User: The target is archease from Chloroflexota.

Target sequence: MCVPGMKKAFEIIDHTADVGIIAYGADVEELFSNVALALSSLITEPESIEEKLRLGLEVRSKGRDNLLVEWLNELIYLFDVKHILFNRFDINSLTLNRLKADCYGEEFSPLKHKINAGVKAATYHMLKLDRNGNGYRAQVIFDV

Starting nanobody, numbered sequentially like the target: EVQLVESGGGLVQAGGSLRLSCVASGIGSLSPYMAWYRQPPGNERDWVATIYRRSTKYADSVKGRFTVSRDNAKNTLYLQMNSLEPEDTATYYCWDNQREIWGQGTLVTVSS

Structure prediction before any mutation:
């Protein structure tokens, strides 16, 4: 497993019944951005998404682990309900209990974007968010 | 192999209603992400409505008049079309996003 800061942003991990990711970042902001990009790659091909809109988000929770899960579940909600796909995430502010981000993407178009997986939720199952040397690593398992 | 077959089209007077069906045949079920498109005579295929699980979206031209729904037990997608207008005249197609397949289409003609 690569140490954050070595160009590797994330990887997809296989489970028999679930799908997961391991994401990396040199700091926590980059980690949260990369975990969101990994989610987008599970849902569709991120390179098919154009940056036609910007949506500012604020997410609050108790503690960094909970914040990570709530961050991902907000993005899942926006796709599930508003049909918005994102491919870029600028984390503007990140504390232990609050995240503010600008998210860039476009409305889902059924002929433009192929949906590869129906991601239902980010879960706490086997959730890990660790410092690893000079950077950070997160493991997240999704309900699909 | 899954095939999509639309039905329920026909001739209807303006102001009338029709319900279209899209049935998946063969081994398999409708994917979570389905859409309705329509192709007016001599024109391009236009987006009508999208359904993803329980979430729906509609083109502005049909919002409030058309309702998309699904019955997973019957492997069927529906389009309820109310308050039909002559501009709704088109061949209607269902699209399965994950499988990237179209149905054969069903013709709806709305007369004045």
């Amino acid at each position: 497993m690569c140490v954050p800061g070595m160009k590797k942003a994330f990887e997809i991990i296989d489970h028999t019944a679930d799908v997961g990711i391991i994401a990396y970042g040199a700091d926590v902001e980059e980690l949260f951005s990369n975990v969101a990009l990994a989610l987008s790659s599970l849902i569709t091909e991120p390179e098919s998404i154009e940056e036609k809109l910007r949506l500012g988000l604020e997410v609050r929770s108790k503690g960094r682990d909970n914040l990570l899960v709530e961050w991902l579940n907000e993005l899942i909600y926006l796709f599930d309900v508003k049909h918005i796909l994102f491919n870029r995430f600028d984390i503007n502010s990140l504390t232990l209990n609050r995240l503010k981000a600008d998210c860039y993407g476009e409305e889902f178009s059924p002929l433009k974007h192929k949906i590869n997986a129906g991601v239902k939720a980010a879960t706490y199952h086997m959730l890990k968010l660790d410092r690893n040397g000079n950077g950070y690593r997160a493991q997240v398992i999704f309900d699909v | 192999e899954v095939q999509l077959v639309e039905s329920g089209g026909g001739l209807v007077q303006a102001g009338g209603s029709l319900r279209l069906s899209c049935v998946a045949s063969g081994i398999g079920s409708l994917s979570p992400y389905m859409a309705w498109y329509r192709q007016p005579p001599g024109n391009e295929r236009d987006w009508v409505a999208t359904i993803y699980r329980r979430s729906t979206k509609y083109a502005d031209s049909v919002k409030g008049r058309f309702t998309v729904s699904r019955d997973n037990a019957k492997n069927t997608l529906y389009l309820q079309m109310n308050s039909l207008e002559p501009e709704d005249t088109a061949t209607y197609y269902c699209w399965d996003n994950q499988r990237e397949i179209w149905g054969q289409g069903t013709l709806v003609t709305v007369s004045s």

All structures and binding effects here are computed predictions that would need confirming by experiment.

Evaluate E100R in the nanobody: better binder, worse binder, or equivalent?

Advisor: E100R is predicted to be a far worse binder. Glu100, in CDR3, rests against the target's Lys114. With arginine, the complex cannot be modelled reliably, so there are no new contacts to explain the drop. The starting design remains the incumbent, the best so far.

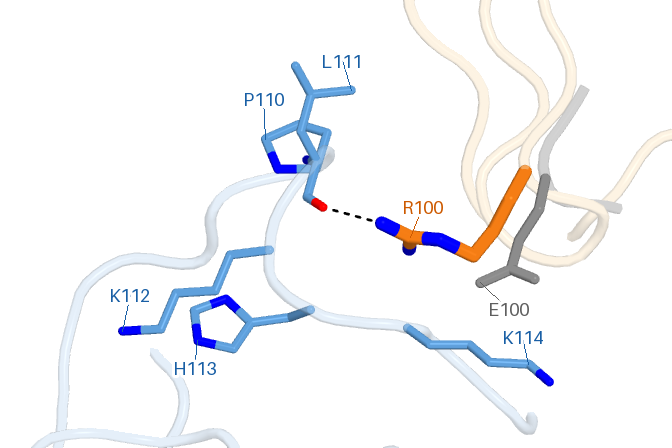
E100R beside target residues Pro110 to Lys114, with the old side chain gray, the new one orange and the target blue. Only one of the repeated predictions is pictured each time, with dashes for its possible hydrogen bonds; the text counts only contacts that most of the models share.

User: True or false: compared with the incumbent, Q98L changes binding very little.

Advisor: False; predicted binding deteriorates sharply. Gln98 in CDR3 hydrogen-bonds to the backbone of the target's Ile115, and the variant has no dependable binding position. Leucine's side chain cannot form hydrogen bonds, which may be the reason.

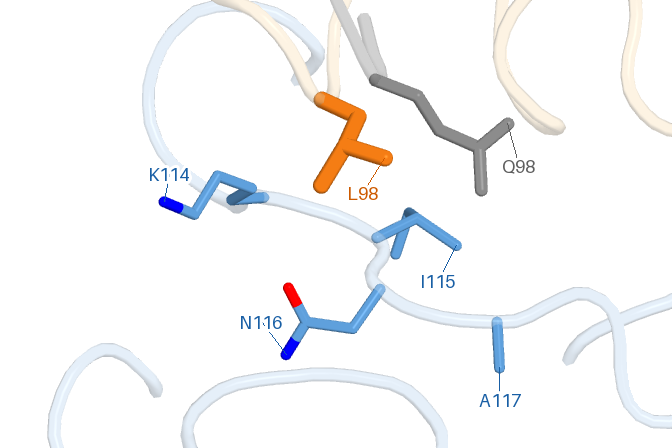
Q98L with target residues Lys114, Ile115, Asn116 and Ala117.

User: Would T56L strengthen the nanobody's grip?

Advisor: No, predicted binding stays roughly where it was. Thr56 in CDR2 only grazes the target's His83, and leucine finds no lasting contact. Elsewhere, binder Tyr52 gains packing against target His83 and binder Glu100 gains a salt bridge to target Lys114, while binder Ser55 loses its hydrogen bond to the backbone of target Val81. These shifts may cancel out. The incumbent keeps threonine.

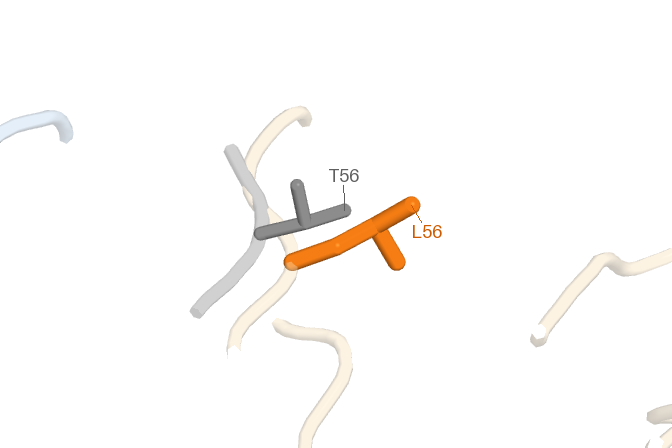
T56L, with no target residue near enough to be drawn.

User: Does the K57R variant lose affinity?

Advisor: Yes, it is predicted to lose affinity. Lys57 in CDR2 lies against the target's His83 and forms a salt bridge with its Glu107. Arginine keeps the charge, but its broader tip may fit less well. That is tentative, since the variant's placement is uncertain.

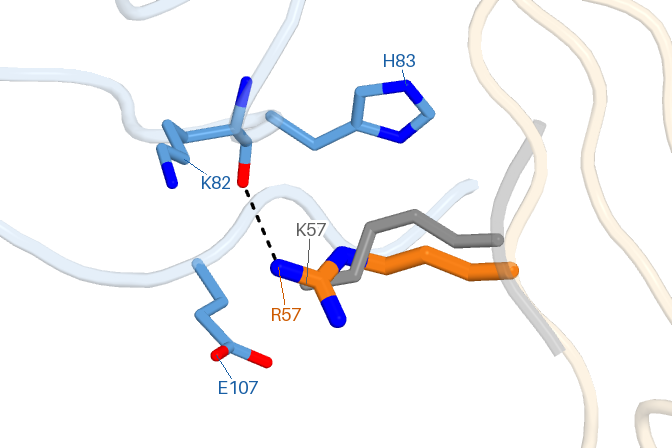
K57R with target residues Lys82, His83 and Glu107.

User: Briefly, what is the expected effect of K57Q?

Advisor: It is expected to diminish binding. Glutamine still packs against the target's His83 but, being neutral, gives up the salt bridge to Glu107. Other contacts come and go, including lost packing of binder Ala35 and Trp95 against target Pro110. Together, the two substitutions suggest that both lysine's charge and its shape matter, and Lys57 stays.

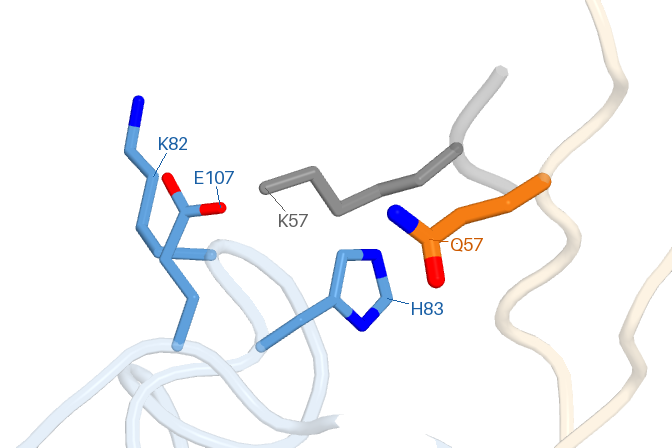
K57Q with target residues Lys82, His83 and Glu107.

User: Evaluate E100D: better, worse, or equivalent?

Advisor: A far worse binder, by prediction. Aspartate keeps the negative charge but is one carbon shorter, so it may not reach the target's Lys114 as glutamate does. No trustworthy complex emerges to confirm this.

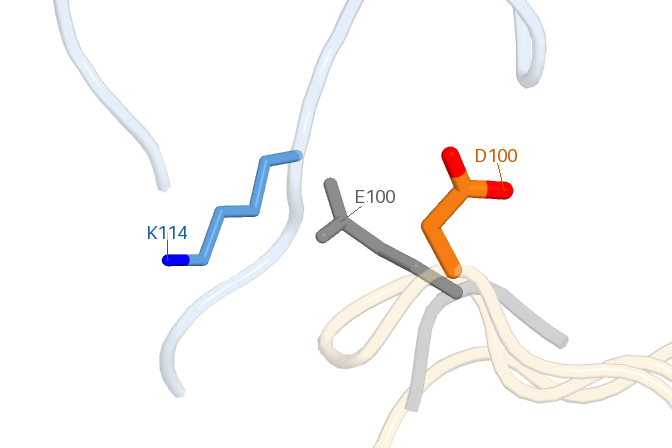
E100D with target residue Lys114.

User: True or false: N97E changes binding very little.

Advisor: False; computed binding deteriorates greatly. Asn97 in CDR3 hydrogen-bonds to the target backbone at Pro110, His113 and Ile115. Glutamate is longer and its charged side chain cannot donate hydrogen bonds, so it probably disrupts this network. The variant cannot be placed with confidence.

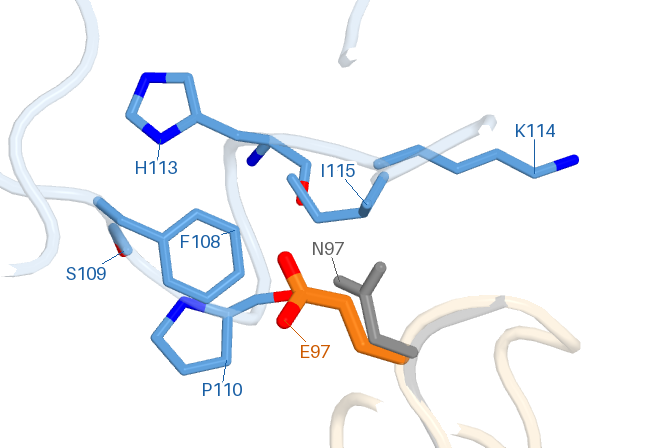
N97E laid onto the earlier design's pose, among target residues including Pro110, His113 and Ile115.

User: Would N97V strengthen the grip?

Advisor: No, it is predicted to weaken the grip severely, again leaving the bound arrangement unclear. Valine is closer to asparagine in size but has no amide to offer the target backbone, which suggests that compactness alone is not enough.

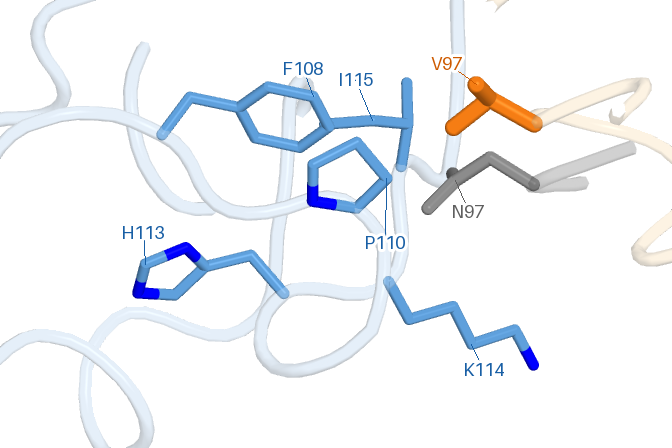
N97V with target residues Phe108, Pro110, His113, Lys114 and Ile115.

User: Does the Y33V variant lose affinity?

Advisor: No, it gains predicted affinity. Tyr33 in CDR1 packs against the target's Phe108; valine keeps that contact and adds Ile115. A small branched side chain seems to suit these hydrophobic neighbours better than a large ring. Binder Gln98 also gains a hydrogen bond to the backbone of target Asn116. This variant becomes the incumbent.

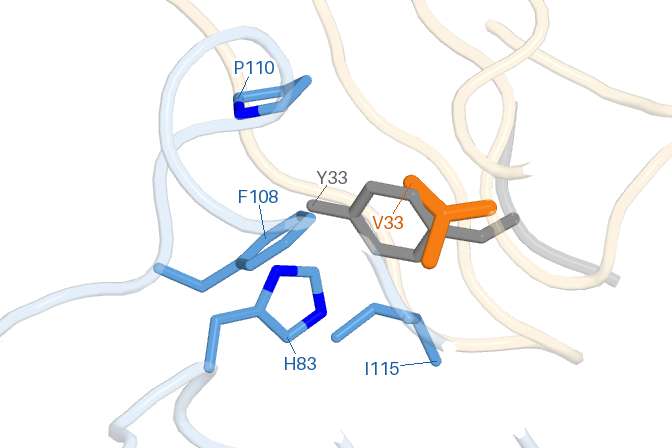
Y33V with target residues His83, Phe108, Pro110 and Ile115.

User: In short, what should N97L do to this incumbent?

Advisor: It is expected to diminish binding greatly. Here Asn97 bonds to the target backbone at Pro110, His113 and Ile115 and also leans on Lys114. Leucine, like glutamate and valine, yields no reliable complex. It has roughly asparagine's shape, so the missing amide is the likely cause.

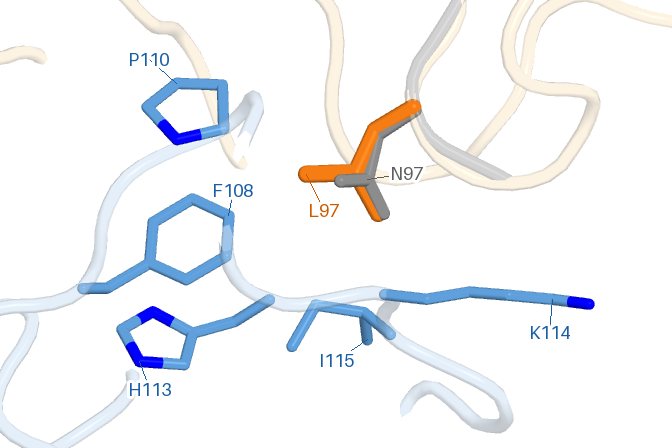
N97L laid onto the earlier design's pose, with target residues Phe108, Pro110 and His113 to Ile115.

User: Evaluate S55A: better, worse, or equivalent?

Advisor: A worse binder in the predictions. Ser55 in CDR2 hydrogen-bonds to the target's His83 and the backbone of its Asp80, whereas alanine merely brushes both. The hydroxyl appears to be what counts, and serine stays.

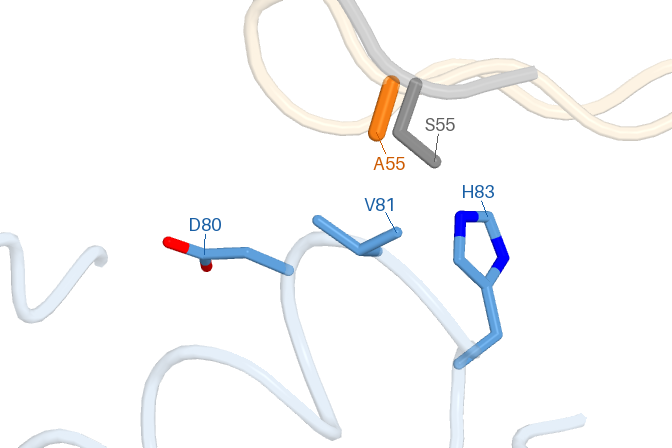
S55A with target residues Asp80, Val81 and His83.

User: True or false: E100R, made on the incumbent carrying Y33V, changes binding very little.

Advisor: False; predicted binding improves. Where glutamate rests against the target's Lys114, arginine hydrogen-bonds to the backbone of Leu111, plausibly helped by its reach and its donor groups. The same substitution is strongly unfavorable in the starting design, which differs only at binder position 33. The contacts do not explain that dependence, but it shows that a result need not transfer between backgrounds. The incumbent is now Y33V/E100R.

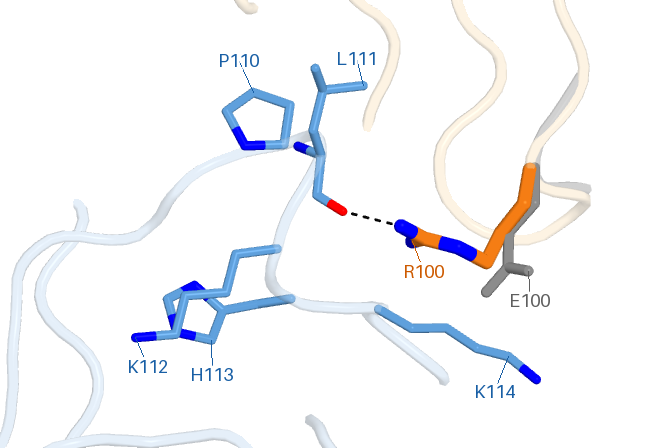
E100R with target residues Pro110, Leu111, Lys112, His113 and Lys114.

User: Would P32W strengthen the grip?

Advisor: Yes, it strengthens modelled binding. Pro32 in CDR1 only skims the target's Ile115, Ala117 and Gly118, while tryptophan packs against Ala117 and Gly118. Such small residues probably leave an open surface for a broad ring.

CDR2 adjusts too: binder Tyr52 trades packing on target Asp80 and Gly118 for His83 and Phe108, and binder Arg54 now lies against target Asp80. The incumbent becomes P32W/Y33V/E100R.

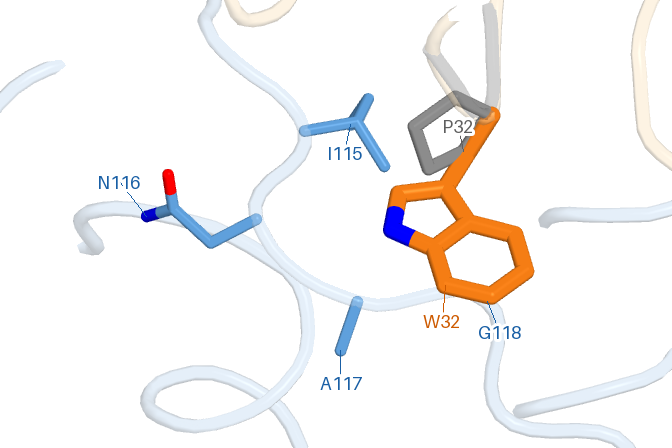
P32W with target residues Ile115, Asn116, Ala117 and Gly118.

User: Does the T50S variant lose affinity?

Advisor: Yes, computed affinity falls. Thr50 in CDR2 sits against the target's Pro110, which serine hardly reaches. Threonine's extra methyl group likely supplies that packing, and the incumbent retains it.

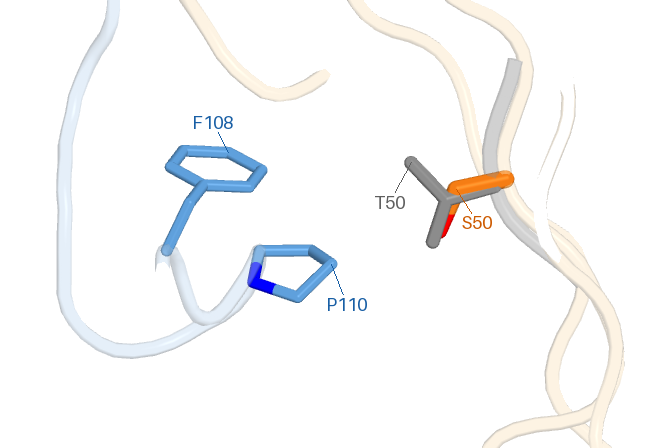
T50S with target residues Phe108 and Pro110.

User: What is the expected effect of R100D?

Advisor: It is expected to diminish binding greatly. In the incumbent, Arg100 hydrogen-bonds to the target backbone at Pro110, Leu111 and His113 and packs against Lys114. Aspartate holds no stable contact, presumably because it is short and cannot donate those bonds.

The losses spread: binder Thr50 and Trp102 stop packing against target Pro110 and Leu111, respectively, and binder Trp95 loses its hydrogen bond to the Pro110 backbone. Arg100 stays.

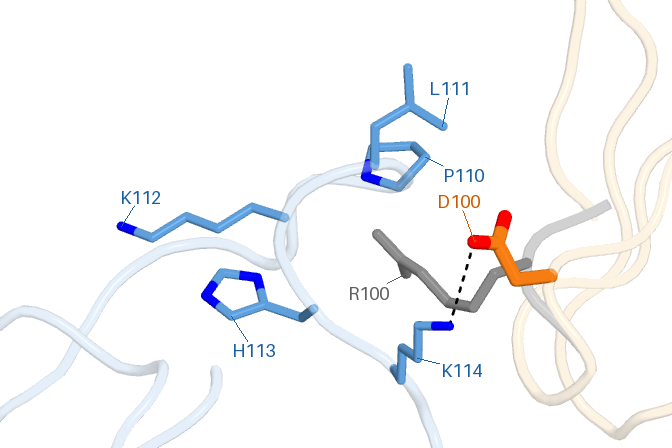
R100D with target residues Pro110 to Lys114.

User: Which design is best overall?

Advisor: P32W/Y33V/E100R, which is predicted to bind far better than the starting nanobody and has a confidently modelled interface.

Its sequence: EVQLVESGGGLVQAGGSLRLSCVASGIGSLSWVMAWYRQPPGNERDWVATIYRRSTKYADSVKGRFTVSRDNAKNTLYLQMNSLEPEDTATYYCWDNQRRIWGQGTLVTVSS

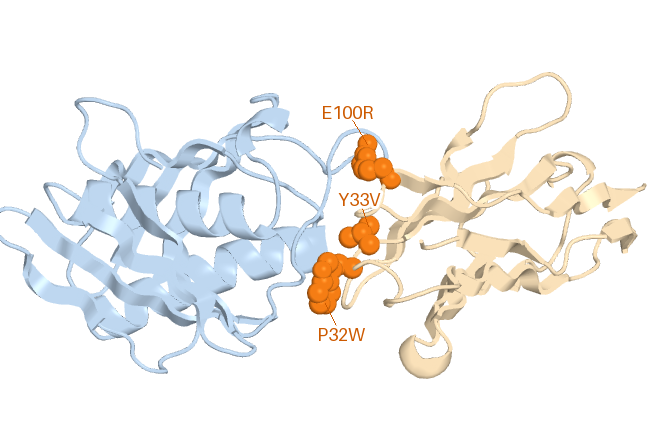
The whole final complex, with the target pale blue, the binder pale orange and the P32W/Y33V/E100R side chains as orange spheres.

User: What does this target want from a binder?

Advisor: The predictions favor hydrogen bonds from CDR3 to the backbone of the target loop running from Pro110 to Asn116. That means amides at binder positions 97 and 98, and arginine at 100 when Val33 is present.

They also favor packing matched to the surface: compact Val33 against target Phe108 and Ile115, broad Trp32 over target Ala117 and Gly118, and Thr50 against target Pro110. Binder Ala35, Tyr37, Trp95 and Trp102 add contacts around target Pro110 and Leu111, though no substitution tests them.

In CDR2, they favor the Ser55 hydroxyl by target Asp80 and His83, and Lys57 paired with target Glu107. Binder Arg53 and Arg54, also untested, form salt bridges with target Asp80.

In the binder, the predictions disfavor glutamate or aliphatic side chains at 97, leucine at 98, aspartate at 100, and alanine at 55. Even mild-looking changes, such as serine at 50 or arginine or glutamine at 57, cost predicted affinity.